# Variants of an antibody Fv against UPF0102 protein DRP83_02720

A surface that mixes long, charged side chains with small hydrophobic patches poses a chemical problem: a binder must cover the nonpolar groups without stripping water from charges it cannot pair. This site on the UPF0102 protein DRP83_02720, from Planctomycetota, presented such a surface across a helix and neighboring strands.

Target sequence: MWPFGPSRRQSQTPAGKPSRVPPDGQLGPRGEKLACRYLRRAGMKILARNYRCPAGEADILALDRIGAEQVLVFVEVKTRSGRRYTEPESAVNAAKQRKLRGIANYYLAAHQARVLAVRFDVVAIVIPPGGKPDIRHIPGAFE

Starting Fv: VH: QVQLVQSGAEVKKPGASVKVSCKAFGYTFTDHSIHWVRQAPGQGLEWVGWIDPGDGDKNYAQKFQGRVTMTRDTSISTAYMELSRLRSDDTAVYYCARTVGAYLALDIWGQGTMVTVSS VL: DIQMTQSPSSVSASVGDRVTIACRASESVEKNLNWYQQRPGKAPQLLIYAASTLASGVPSRFSGSGSGTDFTLTINSLQPEDFATYYCQQTLVGPFTFGGGTKLEIK

Predicted structure:
């Protein structure tokens, strides 16, 4: 059983329950791990997981290198169990978009990295019971 | 000087197996997936599968499940594709290629290995 | 599996012509669409990635457009070295399928 995202480190217990449908809280950490492996497989460098700053928290921060430029990428991970998504996984609500832009502005200022291009990606993951994860990476899901 | 160099041409009989090698030069082998793509004479490109050299994870097109095995040896920066129970319609040039970036572009290709299956 | 359909399967054109090649996906692949050029007897080479971004060293007479299911490769002012077969490939979800190819013959 995946630990749930709260910082209750002392009380976390792994559970090997053979659940057909794990609780949504367990899907988040598992989805993030799958997303990181997928992004590394594409040749992207993982800079941070669960990046936190005064502007908020981003799931994954990565560096993408294609061509002559490095691109700083803020990745939102969407994970669910059950059936495949039937709608575009690129949708990120306006409040979350604003938060992610704020996090990006903070990061660029804090690291004196304003010359880097910035991109916002979605990694959408479906983990069916007893089946293989379905991973879709949507680069540039919003601006 | 980034390149992928493949093993030489092979002639096989039906029912045999073939193992094609793909050696990487000029980059960190474990940072990029290797994809295998084949092309029958006069035909288009057919995706066979990929292997992640970092952890050995892999995925095959359903058509090849049960007949293809992809492996790697990180100590010599080499990926392998083995195809068993060969048939005449497996006659093709087999390419390895590496991925780069979020769109999984195949930016560097090996020279190809011709595998001929005939009686 | 996502099927990729290219049209036409072949085309003959003259040096200086404008050529358009289509690629259609059986379901949306967003912008996860790459184009490859394969000259006779050679391995394929990356031409365009992300539907519209030219790979390093590719001449500006090549352009790509589209998103979702419908994609186009355009060659403006065709040159003799553009005699090749062109393939699209989707990379949104495995298996990462190719189109059937378009063979460009120069008159």
């Amino acid at each position: 059983m995946w630990p749930f995202g709260p910082s209750r480190r002392q009380s976390q217990t792994p559970a090997g329950k053979p659940s057909r449908v794990p609780p949504d809280g367990q899907l988040g950490p598992r989805g993030e791990k799958l997303a990181c492996r997928y992004l590394r497989r594409a040749g992207m460098k993982i800079l941070a997981r669960n990046y936190r700053c005064p502007a908020g928290e981003a799931d994954i921060l990565a560096l993408d290198r294609i061509g002559a430029e490095q691109v700083l990428v803020f990745v939102e991970v969407k994970t669910r169990s059950g059936r495949r998504y039937t709608e575009p996984e690129s949708a990120v609500n306006a409040a979350k978009q604003r938060k992610l832009r704020g996090i990006a502005n903070y990061y660029l200022a804090a690291h004196q990295a304003r010359v880097l291009a910035v991109r916002f990606d979605v990694v959408a993951i479906v983990i069916p019971p007893g089946g293989k994860p379905d991973i879709r990476h949507i680069p540039g899901a919003f601006e | 000087q980034v390149q992928l160099v493949q093993s030489g041409a092979e002639v096989k009989k039906p029912g045999a197996s073939v193992k094609v090698s793909c050696k990487a030069f000029g980059y960190t082998f474990t940072d990029h997936s290797i994809h295998w793509v084949r092309q029958a004479p006069g035909q288009g490109l057919e995706w066979v599968g990929w292997i992640d050299p970092g952890d050995g994870d892999k995925n095959y097109a359903q058509k090849f499940q049960g007949r293809v095995t992809m492996t790697r040896d990180t100590s010599i920066s080499t990926a392998y594709m083995e195809l068993s129970r060969l048939r005449s319609d497996d006659t093709a040039v087999y390419y390895c290629a590496r991925t780069v970036g979020a769109y999984l572009a195949l930016d560097i290709w090996g020279q190809g290995t011709m595998v001929t299956v005939s009686s | 599996d996502i099927q990729m359909t290219q049209s036409p399967s072949s085309v003959s054109a003259s040096v200086g012509d404008r050529v358009t090649i289509a690629c259609r996906a059986s379901e949306s692949v967003e912008k996860n669409l790459n184009w490859y050029q394969q000259r006779p007897g050679k391995a394929p080479q990356l031409l365009i990635y992300a539907a519209s971004t030219l790979a390093s060293g590719v001449p500006s007479r090549f352009s790509g457009s589209g998103s979702g299911t419908d994609f186009t490769l355009t060659i403006n002012s065709l040159q003799p070295e553009d005699f090749a077969t062109y393939y699209c490939q989707q990379t949104l979800v495995g298996p990462f399928t190719f189109g059937g190819g378009t063979k460009l013959e120069i008159k």

All structures and binding outcomes here were computed, with no affinity measurements behind them. Numbering ran sequentially along each chain, and binder residues are marked heavy or light. Each step was made on, and compared with, the working design, the best variant up to that point.

## The heavy loops and adjoining light residues

Step 1 combined W to Y at heavy position 50 with G to W at heavy position 101. Heavy W50, in CDR-H2, had rested against target R41, while heavy G101, in CDR-H3, had shared a main-chain hydrogen bond with target A42. The variant was far less likely to bind, by the model. No reliable pose emerged, and the two effects could not be separated.

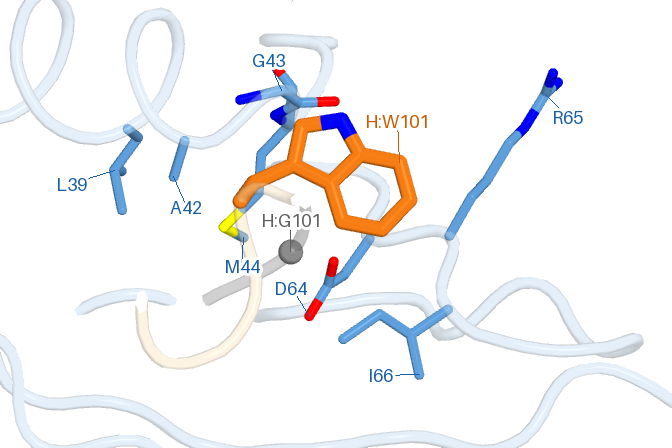
G to W at heavy 101, overlaid on the earlier pose near target A42 and D64, with the old residue gray, the new orange and the target blue. Here and below, any dashes link polar atoms that lie close in one sampled model; some don't hold up in repeat predictions, and the text doesn't count them.

Step 2 paired A to I at heavy position 102 with T to I at light position 91. The alanine had lain against target P139, and the CDR-L3 threonine had grazed target Y38. The pair underperformed severely in silico. The complex could not be placed with confidence; either isoleucine may have crowded the interface.

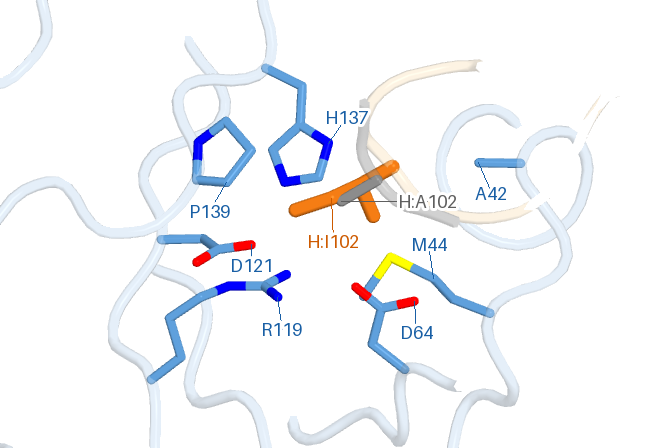
A to I at heavy 102, overlaid on the earlier pose near target D64 and P139.

Step 3 changed G to F at heavy position 101, the backbone partner of target A42. By the model, binding became far less likely. There was no dependable pose, which suggested that such a close backbone approach left no room for a ring.

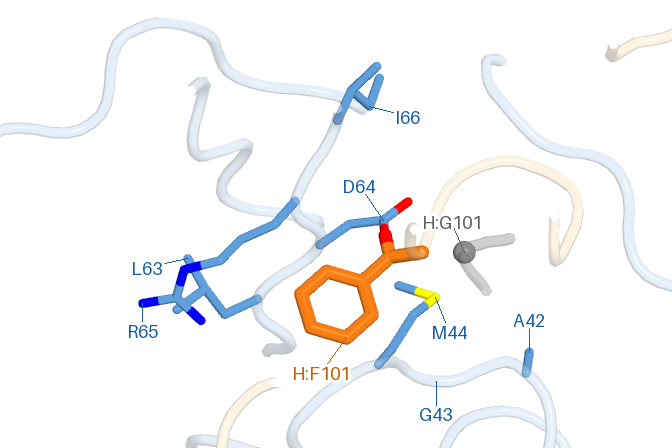
G to F at heavy 101, near target A42, G43 and M44.

Step 4 introduced Y to K at light position 49, a framework site that had contacted target I66. This variant underperformed by a wide margin in silico. Its placement was uncertain, but a charged, flexible lysine was plausibly a poor cover for isoleucine.

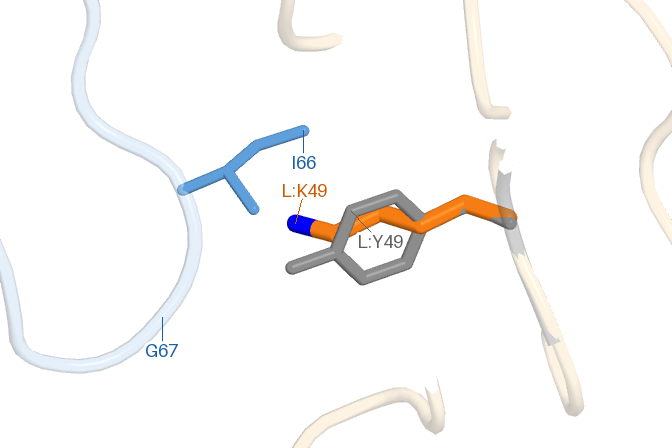
Y to K at light 49, overlaid on the earlier pose beside target I66 and G67.

Step 5 made G to M at heavy position 101, again replacing the glycine bonded to target A42. The model rated it much less likely to bind and gave no trustworthy pose. Even a flexible side chain appeared too large, or the loop needed a backbone shape favored by glycine.

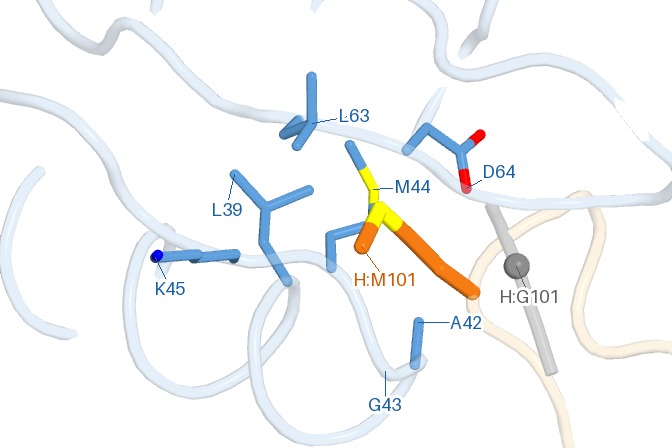
G to M at heavy 101, overlaid on the earlier pose near target A42 and M44.

Step 6 changed Y to M at light position 49, next to target I66. It underperformed in silico, though less severely than lysine. The pose was again unresolved. Methionine may have supplied some of the tyrosine's nonpolar character without its broad, flat face.

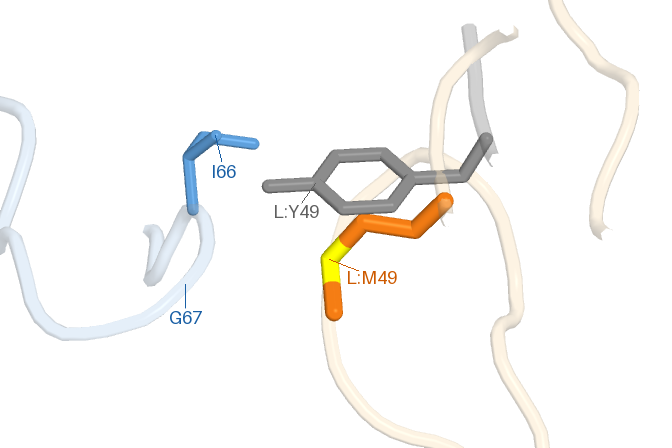
Y to M at light 49, beside target I66 and G67.

Step 7 introduced S to K at heavy position 33, in CDR-H1. The serine had nestled against target R41 and hydrogen-bonded to its backbone. Binding was far less likely, by the model. No pose could be trusted, but a long cation probably suited neither the space nor the charge near target R37 and R41.

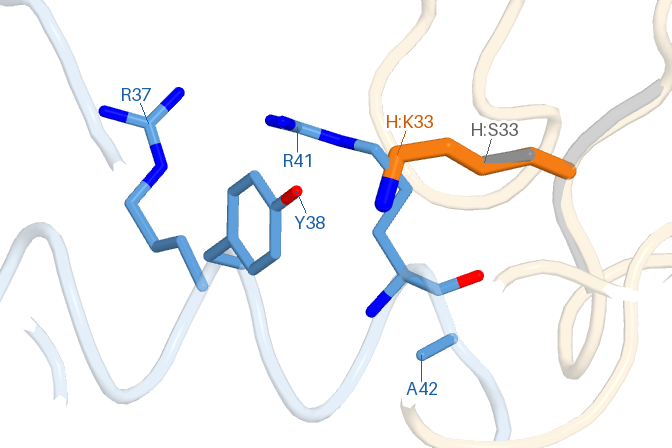
S to K at heavy 33, overlaid on the earlier pose near target R37 and R41.

Step 8 changed K to T at heavy position 58, a CDR-H2 residue that had only brushed target K132. The variant outperformed the starting Fv in silico and became the working design. The threonine made no lasting target contact. Elsewhere, heavy W50 gained contact with target Y38, while heavy S33 lost its main-chain bond to target R41, and heavy D52 and D55 lost salt bridges to target R41 and R37, respectively. These changes did not readily explain the gain; reduced repulsion from a basic surface was one possibility.

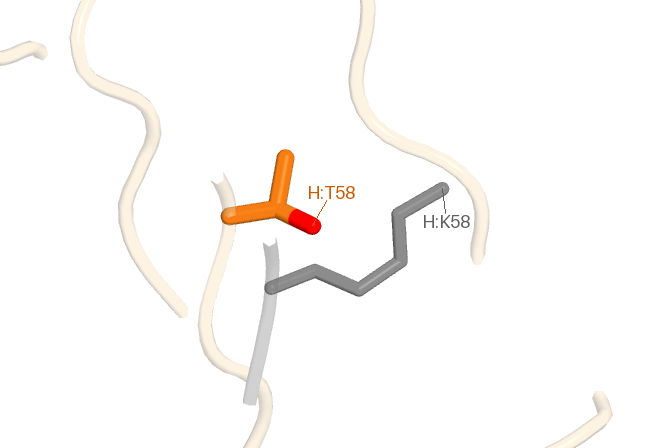
K to T at heavy 58, with no target residue near enough to draw.

## CDR-H1 and the light loops

Step 9 combined S to G at heavy position 33 with F to S at light position 96. The serine had held target R41 through contact and a hydrogen bond, and the phenylalanine had skimmed target Y38. In silico, the combination greatly underperformed. Heavy G33 formed a main-chain bond with target R41, light S96 had no stable partner, and heavy W50 lost target Y38. Removing the ring may have left neighboring loops unsupported, although neither mutation was tested alone.

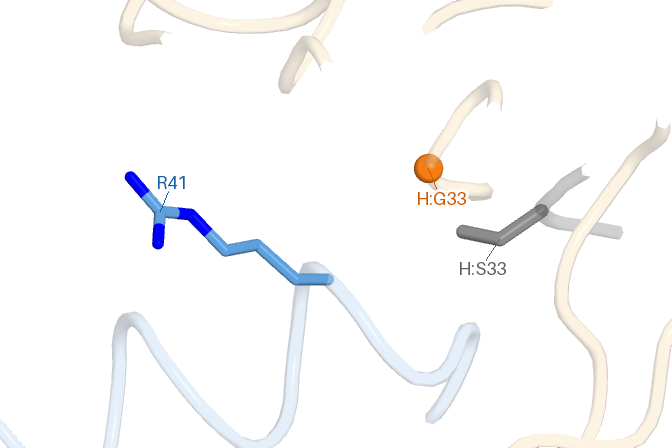
S to G at heavy 33, beside target R41.

Step 10 changed L to Q at light position 92 and V to S at light position 93. Both CDR-L3 residues had leaned on target R136. The result was far less likely to bind, by the model. The pose shifted, leaving light Q92 in glancing contact with target I135, R136 and H137, and light S93 with target D134. New salt bridges from heavy D52 to target R40 and R41 apparently could not offset the lost nonpolar packing.

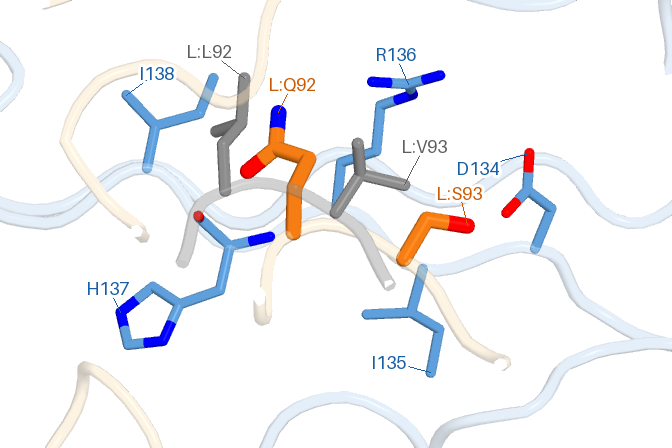
L to Q at light 92 and V to S at light 93, along target D134 to I138.

Step 11 made E to Y at light position 30, in CDR-L1, where glutamate had lain against target I138. This mutation outperformed the working design in silico and was carried forward. The tyrosine retained that contact and also reached target E89 and S90. A ring probably covered the isoleucine better while removing a negative charge near target E89. Heavy-chain contacts also rearranged: heavy D52 and D55 gained salt bridges to target R41, while heavy D57 lost one to target R37 and heavy W50 left target Y38.

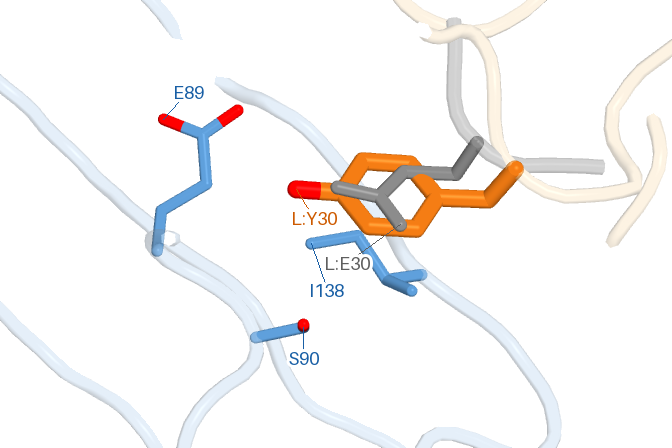
E to Y at light 30, with target E89, S90 and I138.

Step 12 introduced V to N at light position 93, which had contacted target R136. The model found it about equally likely to bind, and valine was retained. Asparagine preserved that contact and hydrogen-bonded to target D134 and the backbone of target I135. The cost of dehydrating an amide, or the loss of the heavy D52 and D55 salt bridges to target R41, may have cancelled any benefit.

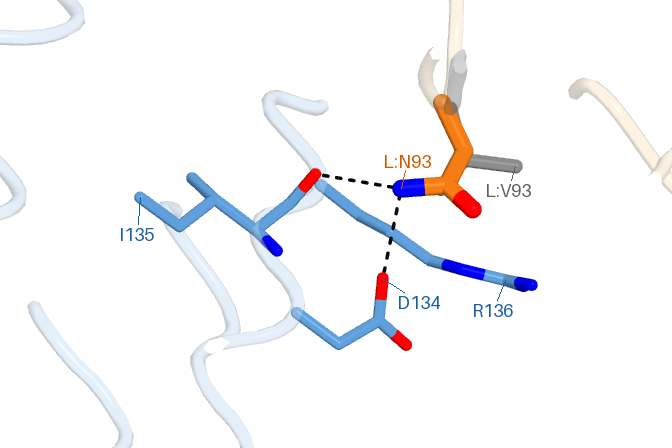
V to N at light 93, with target D134, I135 and R136.

## The heavy loops around the target helix and strands

Step 13 changed A to W at heavy position 102, which had touched target P139 and bonded through its backbone to target D64. It underperformed heavily in silico. No credible pose was obtained, consistent with an indole overfilling a space suited to alanine.

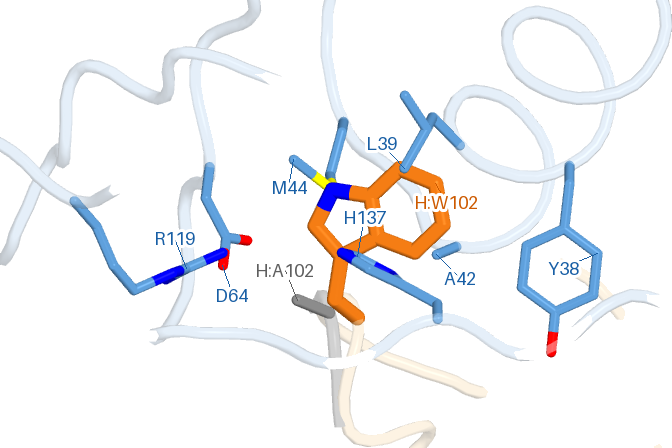
A to W at heavy 102, overlaid on the earlier pose near target D64, R119 and H137.

Step 14 paired D to Q at heavy position 31 with A to H at heavy position 102. The aspartate had lightly touched target R40 and G43; the alanine had engaged target D64 and P139. By the model, this variant was much less likely to bind. Its geometry was unresolved. Crowding at heavy 102 would fit the other variants there, but the glutamine could also have contributed.

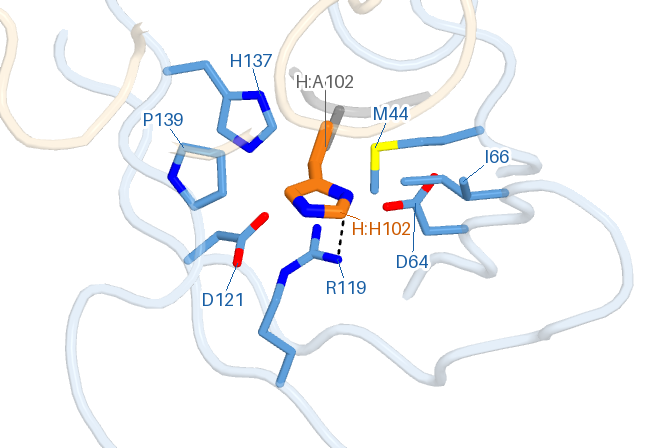
A to H at heavy 102, near target D64, H137 and P139.

Step 15 made A to L at heavy position 105, in marginal contact with target I66. Performance in silico was essentially unchanged, and alanine stayed. Leucine made similarly faint contact, suggesting that its extra bulk covered little more of the target.

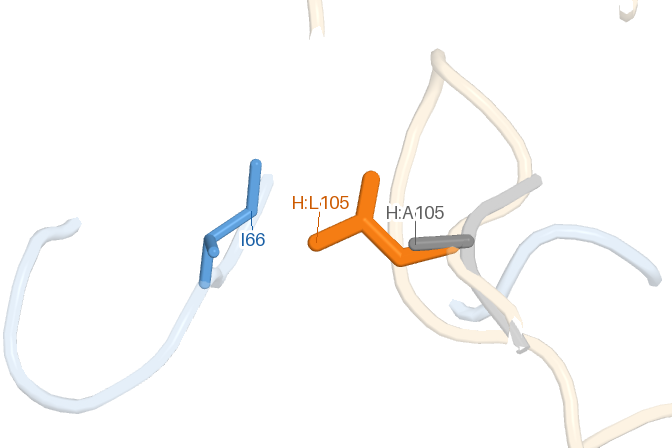
A to L at heavy 105, beside target I66.

Step 16 combined D to Y at heavy position 52 with T to S at heavy position 99. The aspartate had lain against target R41 in a salt bridge, while the threonine had only grazed that arginine. The variant was more likely to bind, by the model, and both mutations were kept. Heavy Y52 spread across target R40 and R41, and heavy S99 remained marginal. Heavy N59 gained a hydrogen bond to target R41 and heavy W50 regained target Y38, although heavy D55 lost its salt bridge. Aromatic packing against arginines was a plausible cause, but neither mutation was isolated.

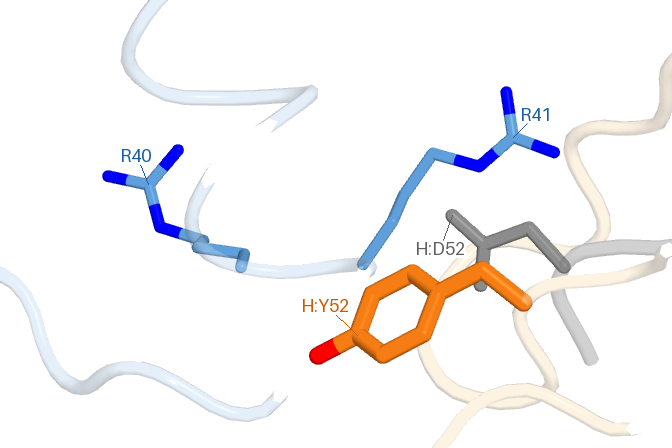
D to Y at heavy 52, with target R40 and R41.

## The whole interface

The best design came from step 16 and carried heavy Y52, T58 and S99 together with light Y30. It far outperformed the starting Fv in silico, and its interface was predicted with confidence.

Final Fv: VH: QVQLVQSGAEVKKPGASVKVSCKAFGYTFTDHSIHWVRQAPGQGLEWVGWIYPGDGDTNYAQKFQGRVTMTRDTSISTAYMELSRLRSDDTAVYYCARSVGAYLALDIWGQGTMVTVSS VL: DIQMTQSPSSVSASVGDRVTIACRASESVYKNLNWYQQRPGKAPQLLIYAASTLASGVPSRFSGSGSGTDFTLTINSLQPEDFATYYCQQTLVGPFTFGGGTKLEIK

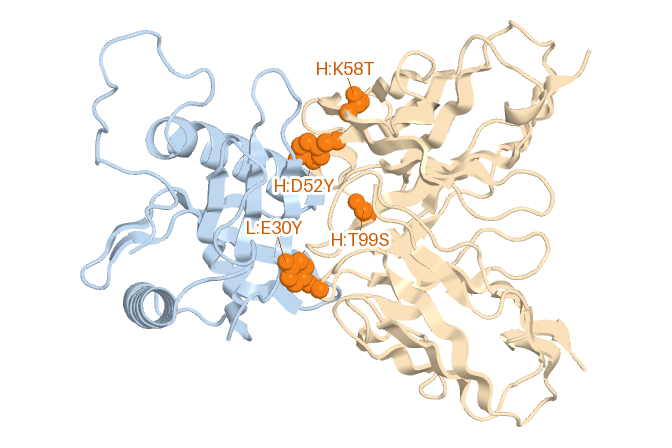
The final complex, with the target pale blue, the binder pale orange and the side chains that differ from the start as orange spheres.

At the target helix, the predictions favored surrounding R41 with aromatic heavy W50 and Y52 and polar heavy S33 and N59, with acidic heavy D57 pairing with both target R37 and R41. In CDR-H3 they favored small residues at heavy 101 and 102, whose backbones bonded to target A42 and D64, while heavy Y103 and L104 covered target P139 and A42.

On the light chain, they favored tyrosines at positions 30 and 49, against target I138 and I66. Target R136 was best served by nonpolar light L92 and V93 alongside acidic light E27, with asparagine tolerated at light 93, and light N32 bonded to the backbone of target H137. The predictions disfavored bulk at heavy 101 or 102, lysine at heavy 33, heavy 58 or light 49, shrinking heavy 33 and light 96 together, and making light 92 and 93 both polar.